A minibinder against an IclR family transcriptional regulator

The target is an IclR family transcriptional regulator from Lentisphaerota, possibly a single domain of it: MIHSVEKAFKLLNAVAAQGDWTGVRELARLTGINPATAQQLLKTMQKSGYLDFDENSRRYKIGISAVLLGNAVDLPDKIAEFAKPYIDEIFDEFNETTVAITMERGVVLSVYWRQSTKELSVAPPNRRIIPNPHVTASGLALLSYQSQEFLSNYISNHSDIKDKKEFLLILKDIKEKGYAEAINLNGSGVAAYGAPAFDASGKAVLSIGWSIPLTRFSDEIKSQIISRMLNSAKKINDTLKGI

The starting design is a 77-residue minibinder: MENSFRFKLGDKELEFYLEEDENGKVKKIYLIDIEGFNSKKQQELQKELLESLKKDYTAEELLEKIEKFFEELEKEE

Computed backbone of the complex, before any changes:
């Protein structure tokens, strides 16, 4: 194990997860890396084009080299093509913002979405990488099927998760129900539902998310979306088993 | 969202995007991020947003009304 290489990737992933210009002190705090070491590694990645640096704010953001590297992989596009008919079906029924997400090597990606056409609606994801999947219903559904080792590392890297035991109980409940529910989570103003879907090996390869502003949320809509989410997940699972 | 708007006061936050018609009147609000309000205050906030959409406000007029209402909601807590 080359520790400096490991730390460089940890910092790079932290910048990507923030999704905007982020400073050395914050990145060091998020990763647990010594600030002097973090500064040195961030500067190296900036010089290679994997990070951009704003001299005025002295902050870092993902650079063009990372974008070009991502273009070498078309897997998210294939997942988006696969997810599209299922997302479209849910969206056509409810006209509420509906998303598909996936996890690749511990990174959660938005791969397809439909945005509500109503006057007041939930905005779709504004970036490909989802930095805090645990604050979304679809992300919670996906996390609920990750290994204990992955979840321990995930919790240690997200300081807003204050109670590990409570968090794991939430994931266990999602696993038992087959869907995640997040009503006004952290004062979000939305009710959200998420359901994971699995390939033939039992790996959660996709999660569907749906969200509605609280002012339109009702017990009737709740019953309808839970039924739809479970049915859609079943259709996806049946399709992936036939492959 | 390049043209998003964000109000933050204490632990309360409201971030959103607006869509205008051809006459510069706001017709849609897209909620990006809201934090800190309980369900009752969220209902009040969202009802105010919906009522504001009925008023044919320009973006400037709508932002002023929403900011004032946001500040009043924060003070009630």
């Amino acid at each position: 194990m080359i520790h400096s290489v490991e730390k460089a990737f940890k910092l790079l992933n932290a910048v990507a997860a923030q999704g905007d210009w982020t400073g050395v002190r914050e990145l060091a705090r998020l990763t647990g890396i010594n600030p002097a070491t973090a500064q040195q590694l961030l500067k190296t990645m900036q010089k290679s084009g994997y990070l951009d640096f704003d001299e005025n704010s002295r902050r870092y953001k993902i650079g063009i080299s990372a974008v070009l590297l991502g273009n070498a992989v078309d897997l998210p596009d294939k997942i988006a093509e696969f997810a599209k008919p299922y997302i479209d079906e849910i969206f056509d029924e409810f006209n509420e913002t509906t998303v598909a997400i996936t996890m690749e090597r511990g990174v959660v990606l938005s791969v397809y979405w439909r945005q509500s056409t109503k006057e007041l609606s939930v905005a779709p994801p504004n970036r490909r990488i989802i930095p805090n999947p645990h604050v979304t219903a679809s992300g919670l559904a996906l996390l609920s099927y990750q290994s204990q080792e992955f979840l321990s590392n995930y919790i240690s890297n997200h300081s807003d998760i204050k109670d590990k035991k409570e968090f794991l109980l939430i994931l266990k409940d999602i696993k038992e129900k087959g869907y995640a529910e997040a009503i006004n989570l952290n004062g979000s103003g939305v009710a959200a539902y998420g359901a994971p879907a699995f390939d033939a090996s039992g790996k959660a390869v996709l999660s569907i998310g749906w969200s509605i502003p609280l002012t339109r949320f009702s017990d009737e809509i709740k019953s309808q979306i839970i039924s739809r989410m479970l049915n859609s997940a079943k259709k996806i699972n049946d399709t992936l088993k036939g492959i | 969202m390049e043209n998003s708007f964000r109000f933050k006061l204490g632990d309360k936050e409201l971030e959103f995007y607006l869509e205008e018609d051809e006459n510069g009147k706001v017709k849609k609000i897209y909620l990006i991020d809201i934090e800190g309000f309980n369900s009752k205050k969220q209902q009040e906030l969202q009802k105010e947003l919906l009522e504001s959409l009925k008023k044919d406000y320009t973006a400037e007029e709508l932002l002023e009304k929403i900011e004032k209402f946001f500040e009043e909601l924060e003070k009630e807590e």

The site comprises a target strand at Leu120 to Val122 with its flanking loops, a loop spanning Asn184 to Gly189, and a patch formed by Pro213, Leu214 and Thr215. The binder's third strand pairs with the backbone of target Glu119, Ser121 and Ala123. The following loop meets target Asn184 and Asn186, and the binder's first helix lies across Leu120 and the patch. All structures and effects on binding described here are computed estimates, presumably reasonable but not measured.

In the first round, predicted affinity after E35Y is reduced. Binder Glu35, on the third strand, only grazes target Asn186 and Gly187, and tyrosine does no more. Binder Leu50 gains contact with target Thr215, while binder Gln43 stops packing against Leu214. The ring appears to add bulk without finding a surface to cover.

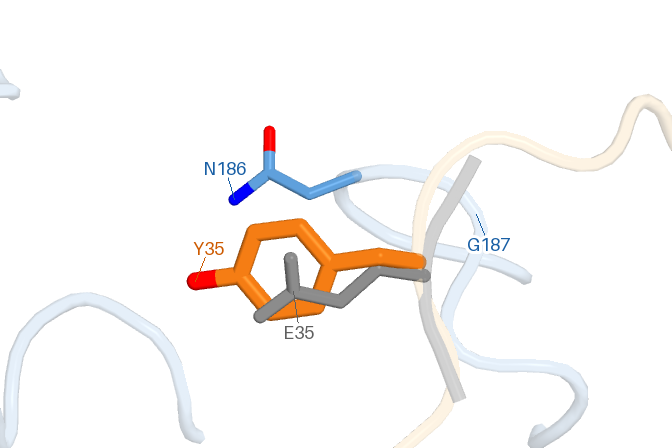
E35Y near target Asn186 and Gly187, with the old side chain gray, the new one orange and target residues blue. In every panel, a dashed line is a polar contact in that particular model; the discussion ignores those that don't recur across predictions.

The binder with L31I is predicted to be weaker than the incumbent, still the starting design. Either side chain at this third-strand position touches target Leu120 and Pro213, and the backbone bonds to Ser121 and Ala123 persist. Elsewhere, binder Ile34, Gln43 and Gln46 lose their packing against target Ser188, Leu214 and Pro213, respectively. Branching nearer the backbone may shift how this design sits.

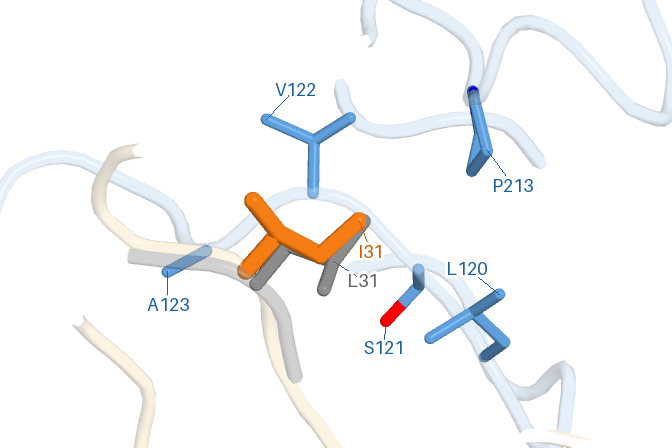
L31I beside target Leu120 to Ala123 and Pro213.

Taken together, L31I/E35Y seem to hurt predicted binding badly. Both positions keep their local contacts, but binder Phe37 loses its backbone hydrogen bond to target Asn184, and binder Gln42 and Gln43 no longer rest against Leu214. Neither substitution rescues the other here.

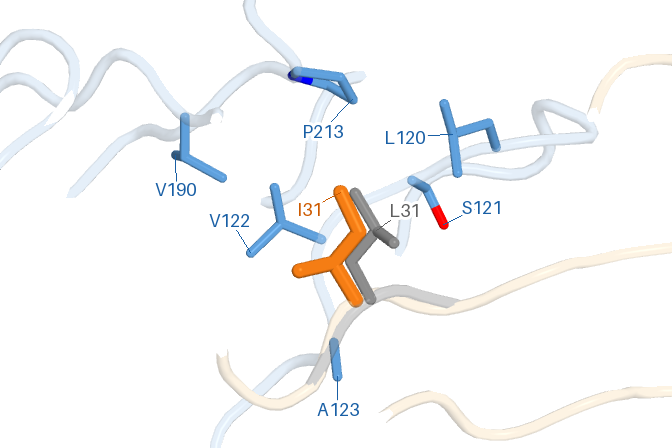
L31I with target Leu120 to Ala123, Val190 and Pro213.

When the binder is modified by Q46E/K47Q, its computed affinity falls sharply. On the first helix, binder Gln46 packs against target Leu120, Pro213 and Thr215 and hydrogen-bonds to the backbone of Gly189, Leu214 and Thr215, whereas binder Lys47 merely brushes Thr215. The variant cannot be placed reliably. Glutamate lacks the amide's hydrogen-bond donor, making Q46E the likelier cause, though the pair is not separated.

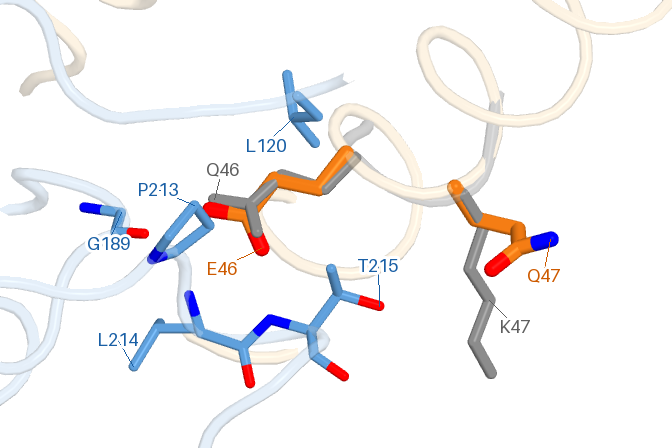
Q46E/K47Q laid onto the earlier design's pose, near target Leu120, Gly189 and Pro213 to Thr215.

The predicted verdict on L14A/Q42E/Q43K/D56N is much worsened binding. Binder Leu14, on the second strand, and Asp56, in a loop, have no lasting target contact. Helix residues Gln42 and Gln43 hydrogen-bond to the backbone of target Gly187 and Leu214, respectively. No dependable complex emerges, and either the new interface charges or a disturbed binder fold could be responsible.

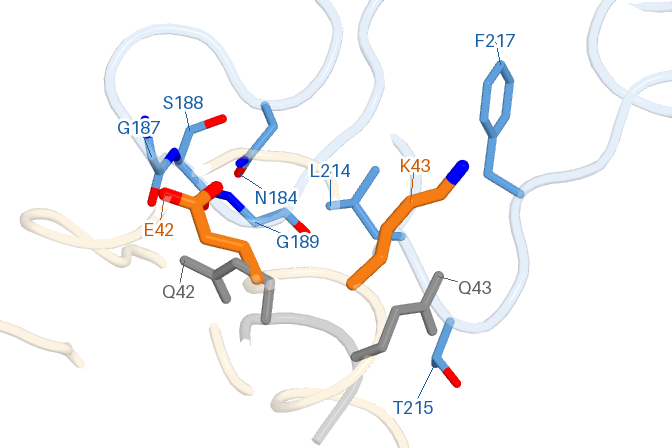
Q42E/Q43K laid onto the earlier design's pose, near target Gly187, Gly189, Leu214 and Thr215.

For K28E/Y30L/G36N/Q42F, the computed binding outlook is strongly negative. In the incumbent, Lys28 bonds to the backbone of target Thr117 and lies against Glu119, binder Tyr30 touches Gln115 and Ala123, and binder Gly36 pairs with the Asn186 backbone. The variant's placement is uncertain. Repulsion from target Glu119, a less pliable loop and crowding at position 42 are all plausible causes.

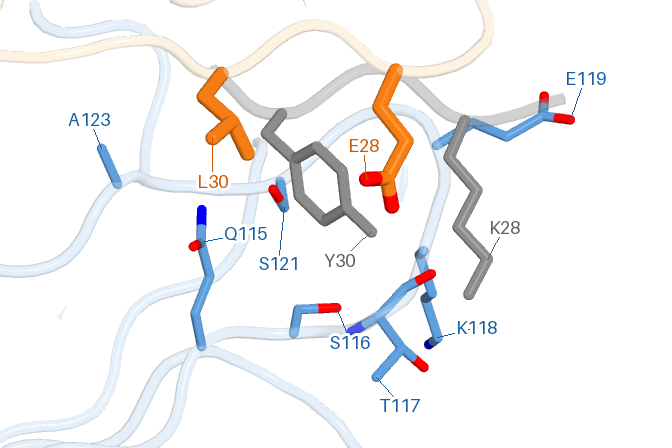
K28E/Y30L beside target Gln115, Thr117, Glu119 and Ala123.

Predicted affinity after L50E is greatly reduced. Binder Leu50 reaches from the first helix to cover target Leu120, and with glutamate there is no convincing bound arrangement. Burying a carboxylate against a hydrocarbon side chain probably costs too much in lost hydration.

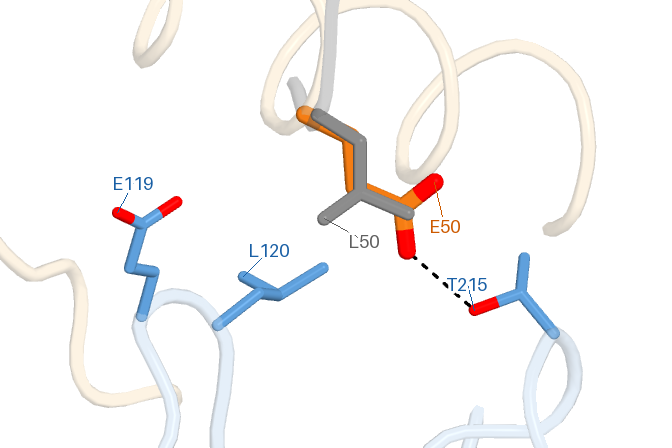
L50E near target Glu119, Leu120 and Thr215.

The binder with L53E is expected to be far weaker than the incumbent. Leu53, a helical turn further along, rests against target Glu119. The variant has no trustworthy pose, but the old geometry would bring two acidic groups together, which suggests repulsion.

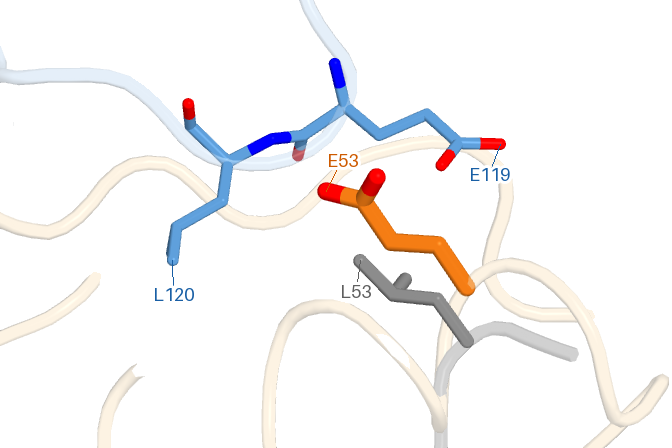
L53E laid onto the earlier design's pose, beside target Glu119 and Leu120.

L31A seems to hurt modelled binding severely. Binder Leu31 bridges target Leu120 and Pro213, and the alanine variant finds no well-defined position on the target. Alanine could still make the backbone bonds, so strand pairing apparently needs the support of a sizeable nonpolar side chain.

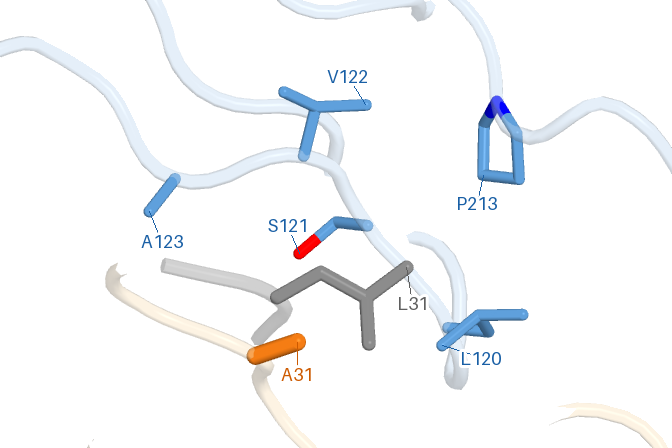
L31A beside target Leu120 to Ala123 and Pro213.

With Q42E as the only modification, predicted affinity falls steeply. Binder Gln42 bonds to the backbone of target Gly187 and packs against Gly189 and Leu214, while the variant cannot be confidently placed. The two side chains are nearly the same shape, which points to the charge. This substitution could by itself account for the fifth round's result.

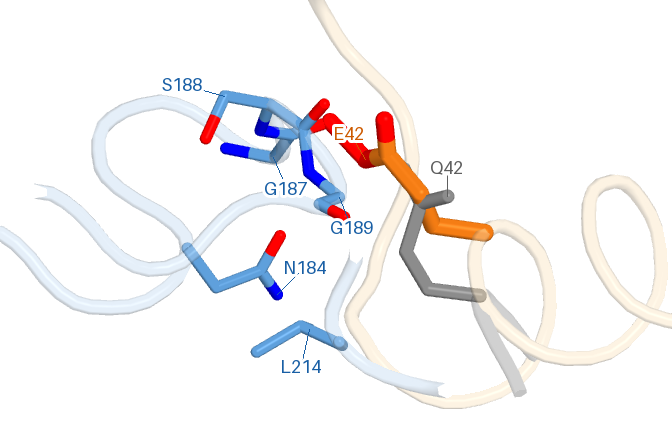
Q42E near target Asn184, Gly187 to Gly189 and Leu214.

The computed verdict on Y30T/L31M/F37Y/Q46S is much poorer binding. The substitutions reach the binder's strand, loop and helix at once, and no reliable complex remains. Serine is probably too short to reproduce the bonds from binder Gln46 to target Gly189, Leu214 and Thr215, but the other changes may contribute.

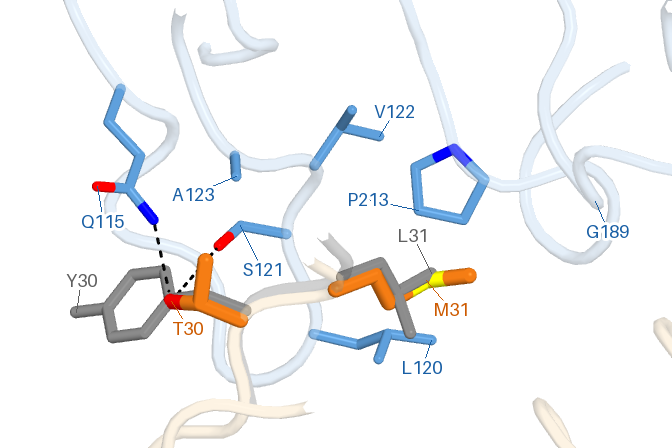
Y30T/L31M near target Gln115, Leu120, Ala123 and Pro213.

For Y30A, the predicted binding outlook is positive. Binder Tyr30, on the third strand, contacts target Gln115 and Ala123, whereas alanine keeps only Ala123. Packing of binder Gln43 against target Leu214, and of binder Leu49 against Leu120, also disappears. These losses do not explain the gain, though a smaller residue may let the strands pair more comfortably. The variant becomes the incumbent.

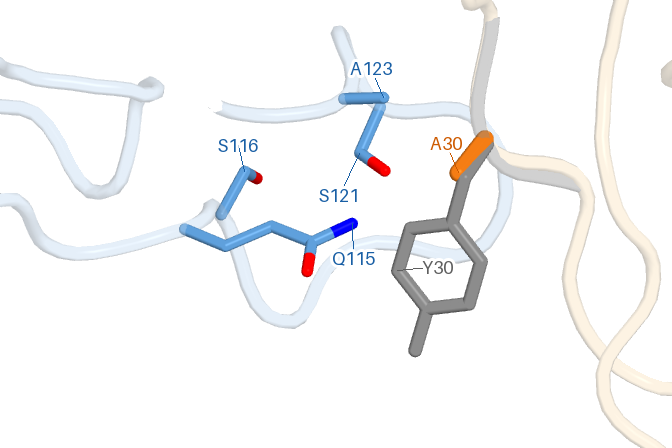
Y30A beside target Gln115, Ser116, Ser121 and Ala123.

Predicted affinity after adding L31I/I34M/Q43I/L53M is improved. Binder position 43 trades its hydrogen bond to the target Leu214 backbone for nonpolar contact with Leu214 and Thr215. Binder Ile31 touches target Leu120 and Pro213, where the incumbent's leucine reaches only Leu120. The methionines at 34 and 53 preserve contact with target Ser188 and Glu119, respectively, and binder Glu35 gains a backbone bond to Gly187. Better hydrophobic coverage may be the reason, but no single substitution can be credited. All four are carried forward, including L31I, which is unfavorable alone in the starting design.

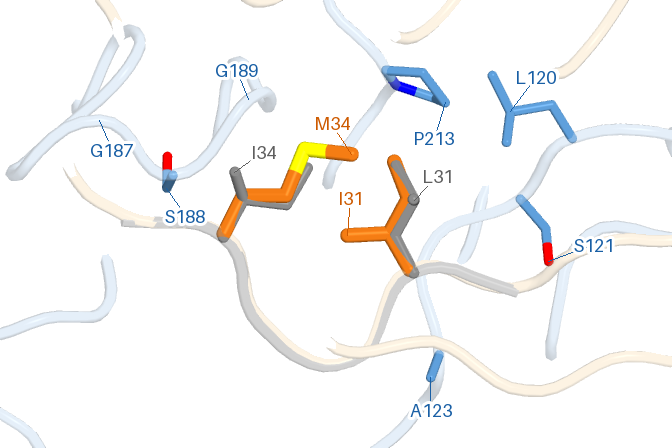
L31I/I34M near target Leu120, Gly187 to Gly189 and Pro213.

The binder with E35Y/Q42A is predicted to be stronger than this incumbent, and replaces it. Binder Tyr35 now lies against target Asn186, while binder Ala42 only skims Asn184, Gly189 and Leu214. Both positions give up hydrogen bonds to target Gly187, which pairs instead with the backbone of binder Gly36 and Phe37. Binder Met34 gains contact with Gly189, and binder Lys28 loses its packing against Glu119. Alanine may make room for the two loops to close together, giving tyrosine a surface it lacked earlier, although its effect is not isolated.

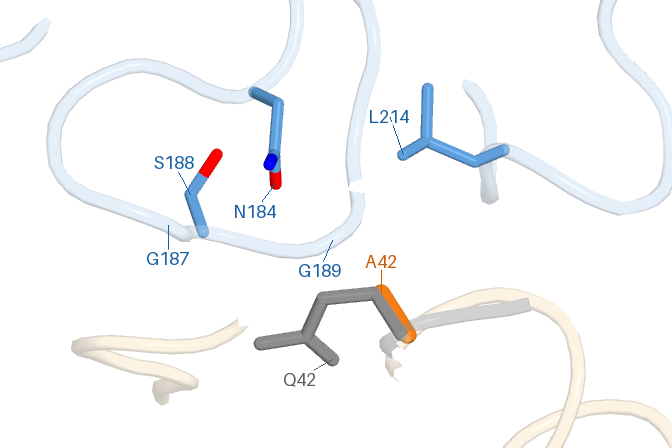
Q42A near target Asn184, Gly187 to Gly189 and Leu214.

I29Y/Y35L seems to hurt predicted binding greatly. On the third strand, binder Tyr29 retains the backbone pairing with target Glu119 and Ser121 but loses isoleucine's packing against Leu120. Binder Leu35 scarcely reaches Asn186, and the bonds from binder Gly36 and Phe37 to Gly187 vanish. A new contact between binder Tyr17 and target Ala123 apparently cannot offset the loosening of both strand and loop.

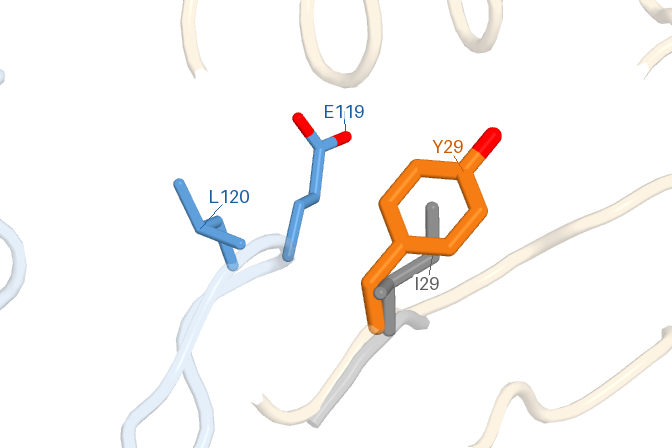
I29Y beside target Glu119 and Leu120.

When the binder is modified by I43V, its computed affinity holds about steady. Valine at this helix position covers target Leu214 and Thr215 as isoleucine does, suggesting that the extra carbon matters little. The incumbent keeps Ile43.

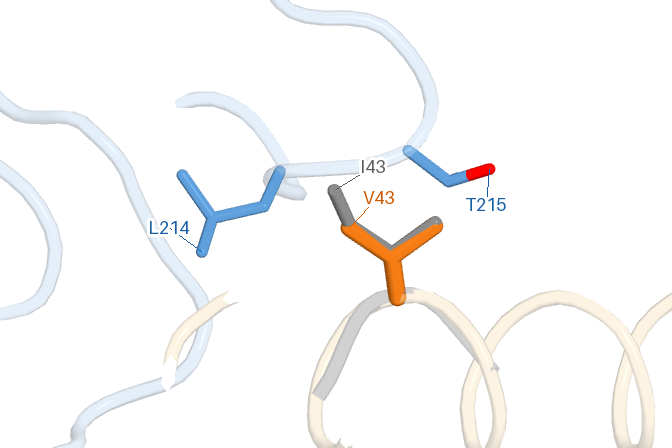
I43V beside target Leu214 and Thr215.

The best design overall comes from the fourteenth round, carries Y30A/L31I/I34M/E35Y/Q42A/Q43I/L53M, and is predicted to bind far better than the start, with a confidently modelled interface: MENSFRFKLGDKELEFYLEEDENGKVKKIAIIDMYGFNSKKAIELQKELLESMKKDYTAEELLEKIEKFFEELEKEE

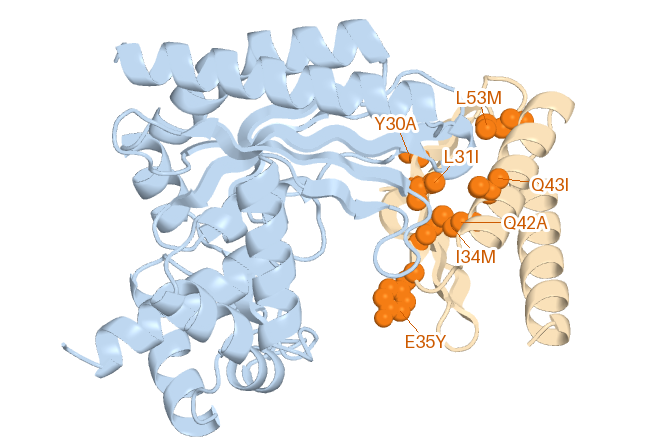
The final complex, with the target pale blue, the binder pale orange and side chains that differ from the start as orange spheres.

The predictions favor a binder that pairs a strand with the backbone of target Glu119, Ser121 and Ala123 and surrounds Leu120 with aliphatic side chains, here binder Ile29, Ile31 and Leu50. Alanine suits position 30, and binder Tyr17 hydrogen-bonds to target Gln115 in the final design. On the helix, they favor keeping Gln46 for its bonds to the target backbone, a branched nonpolar residue at 43 against Leu214 and Thr215, and leucine or methionine at 53 beside Glu119. At the target's Asn184 to Gly189 loop, the preferred arrangement combines binder Met34, Tyr35 and a small Ala42 with backbone bonds from Gly36 and Phe37 and a hydrogen bond from Ser39.

The predictions disfavor glutamate at binder positions 42, 50 and 53, and probably 46, as well as truncation at 31 and possibly an aromatic ring at 29. Context also matters: L31I and E35Y each lower predicted affinity in the starting design, yet both belong to the best one.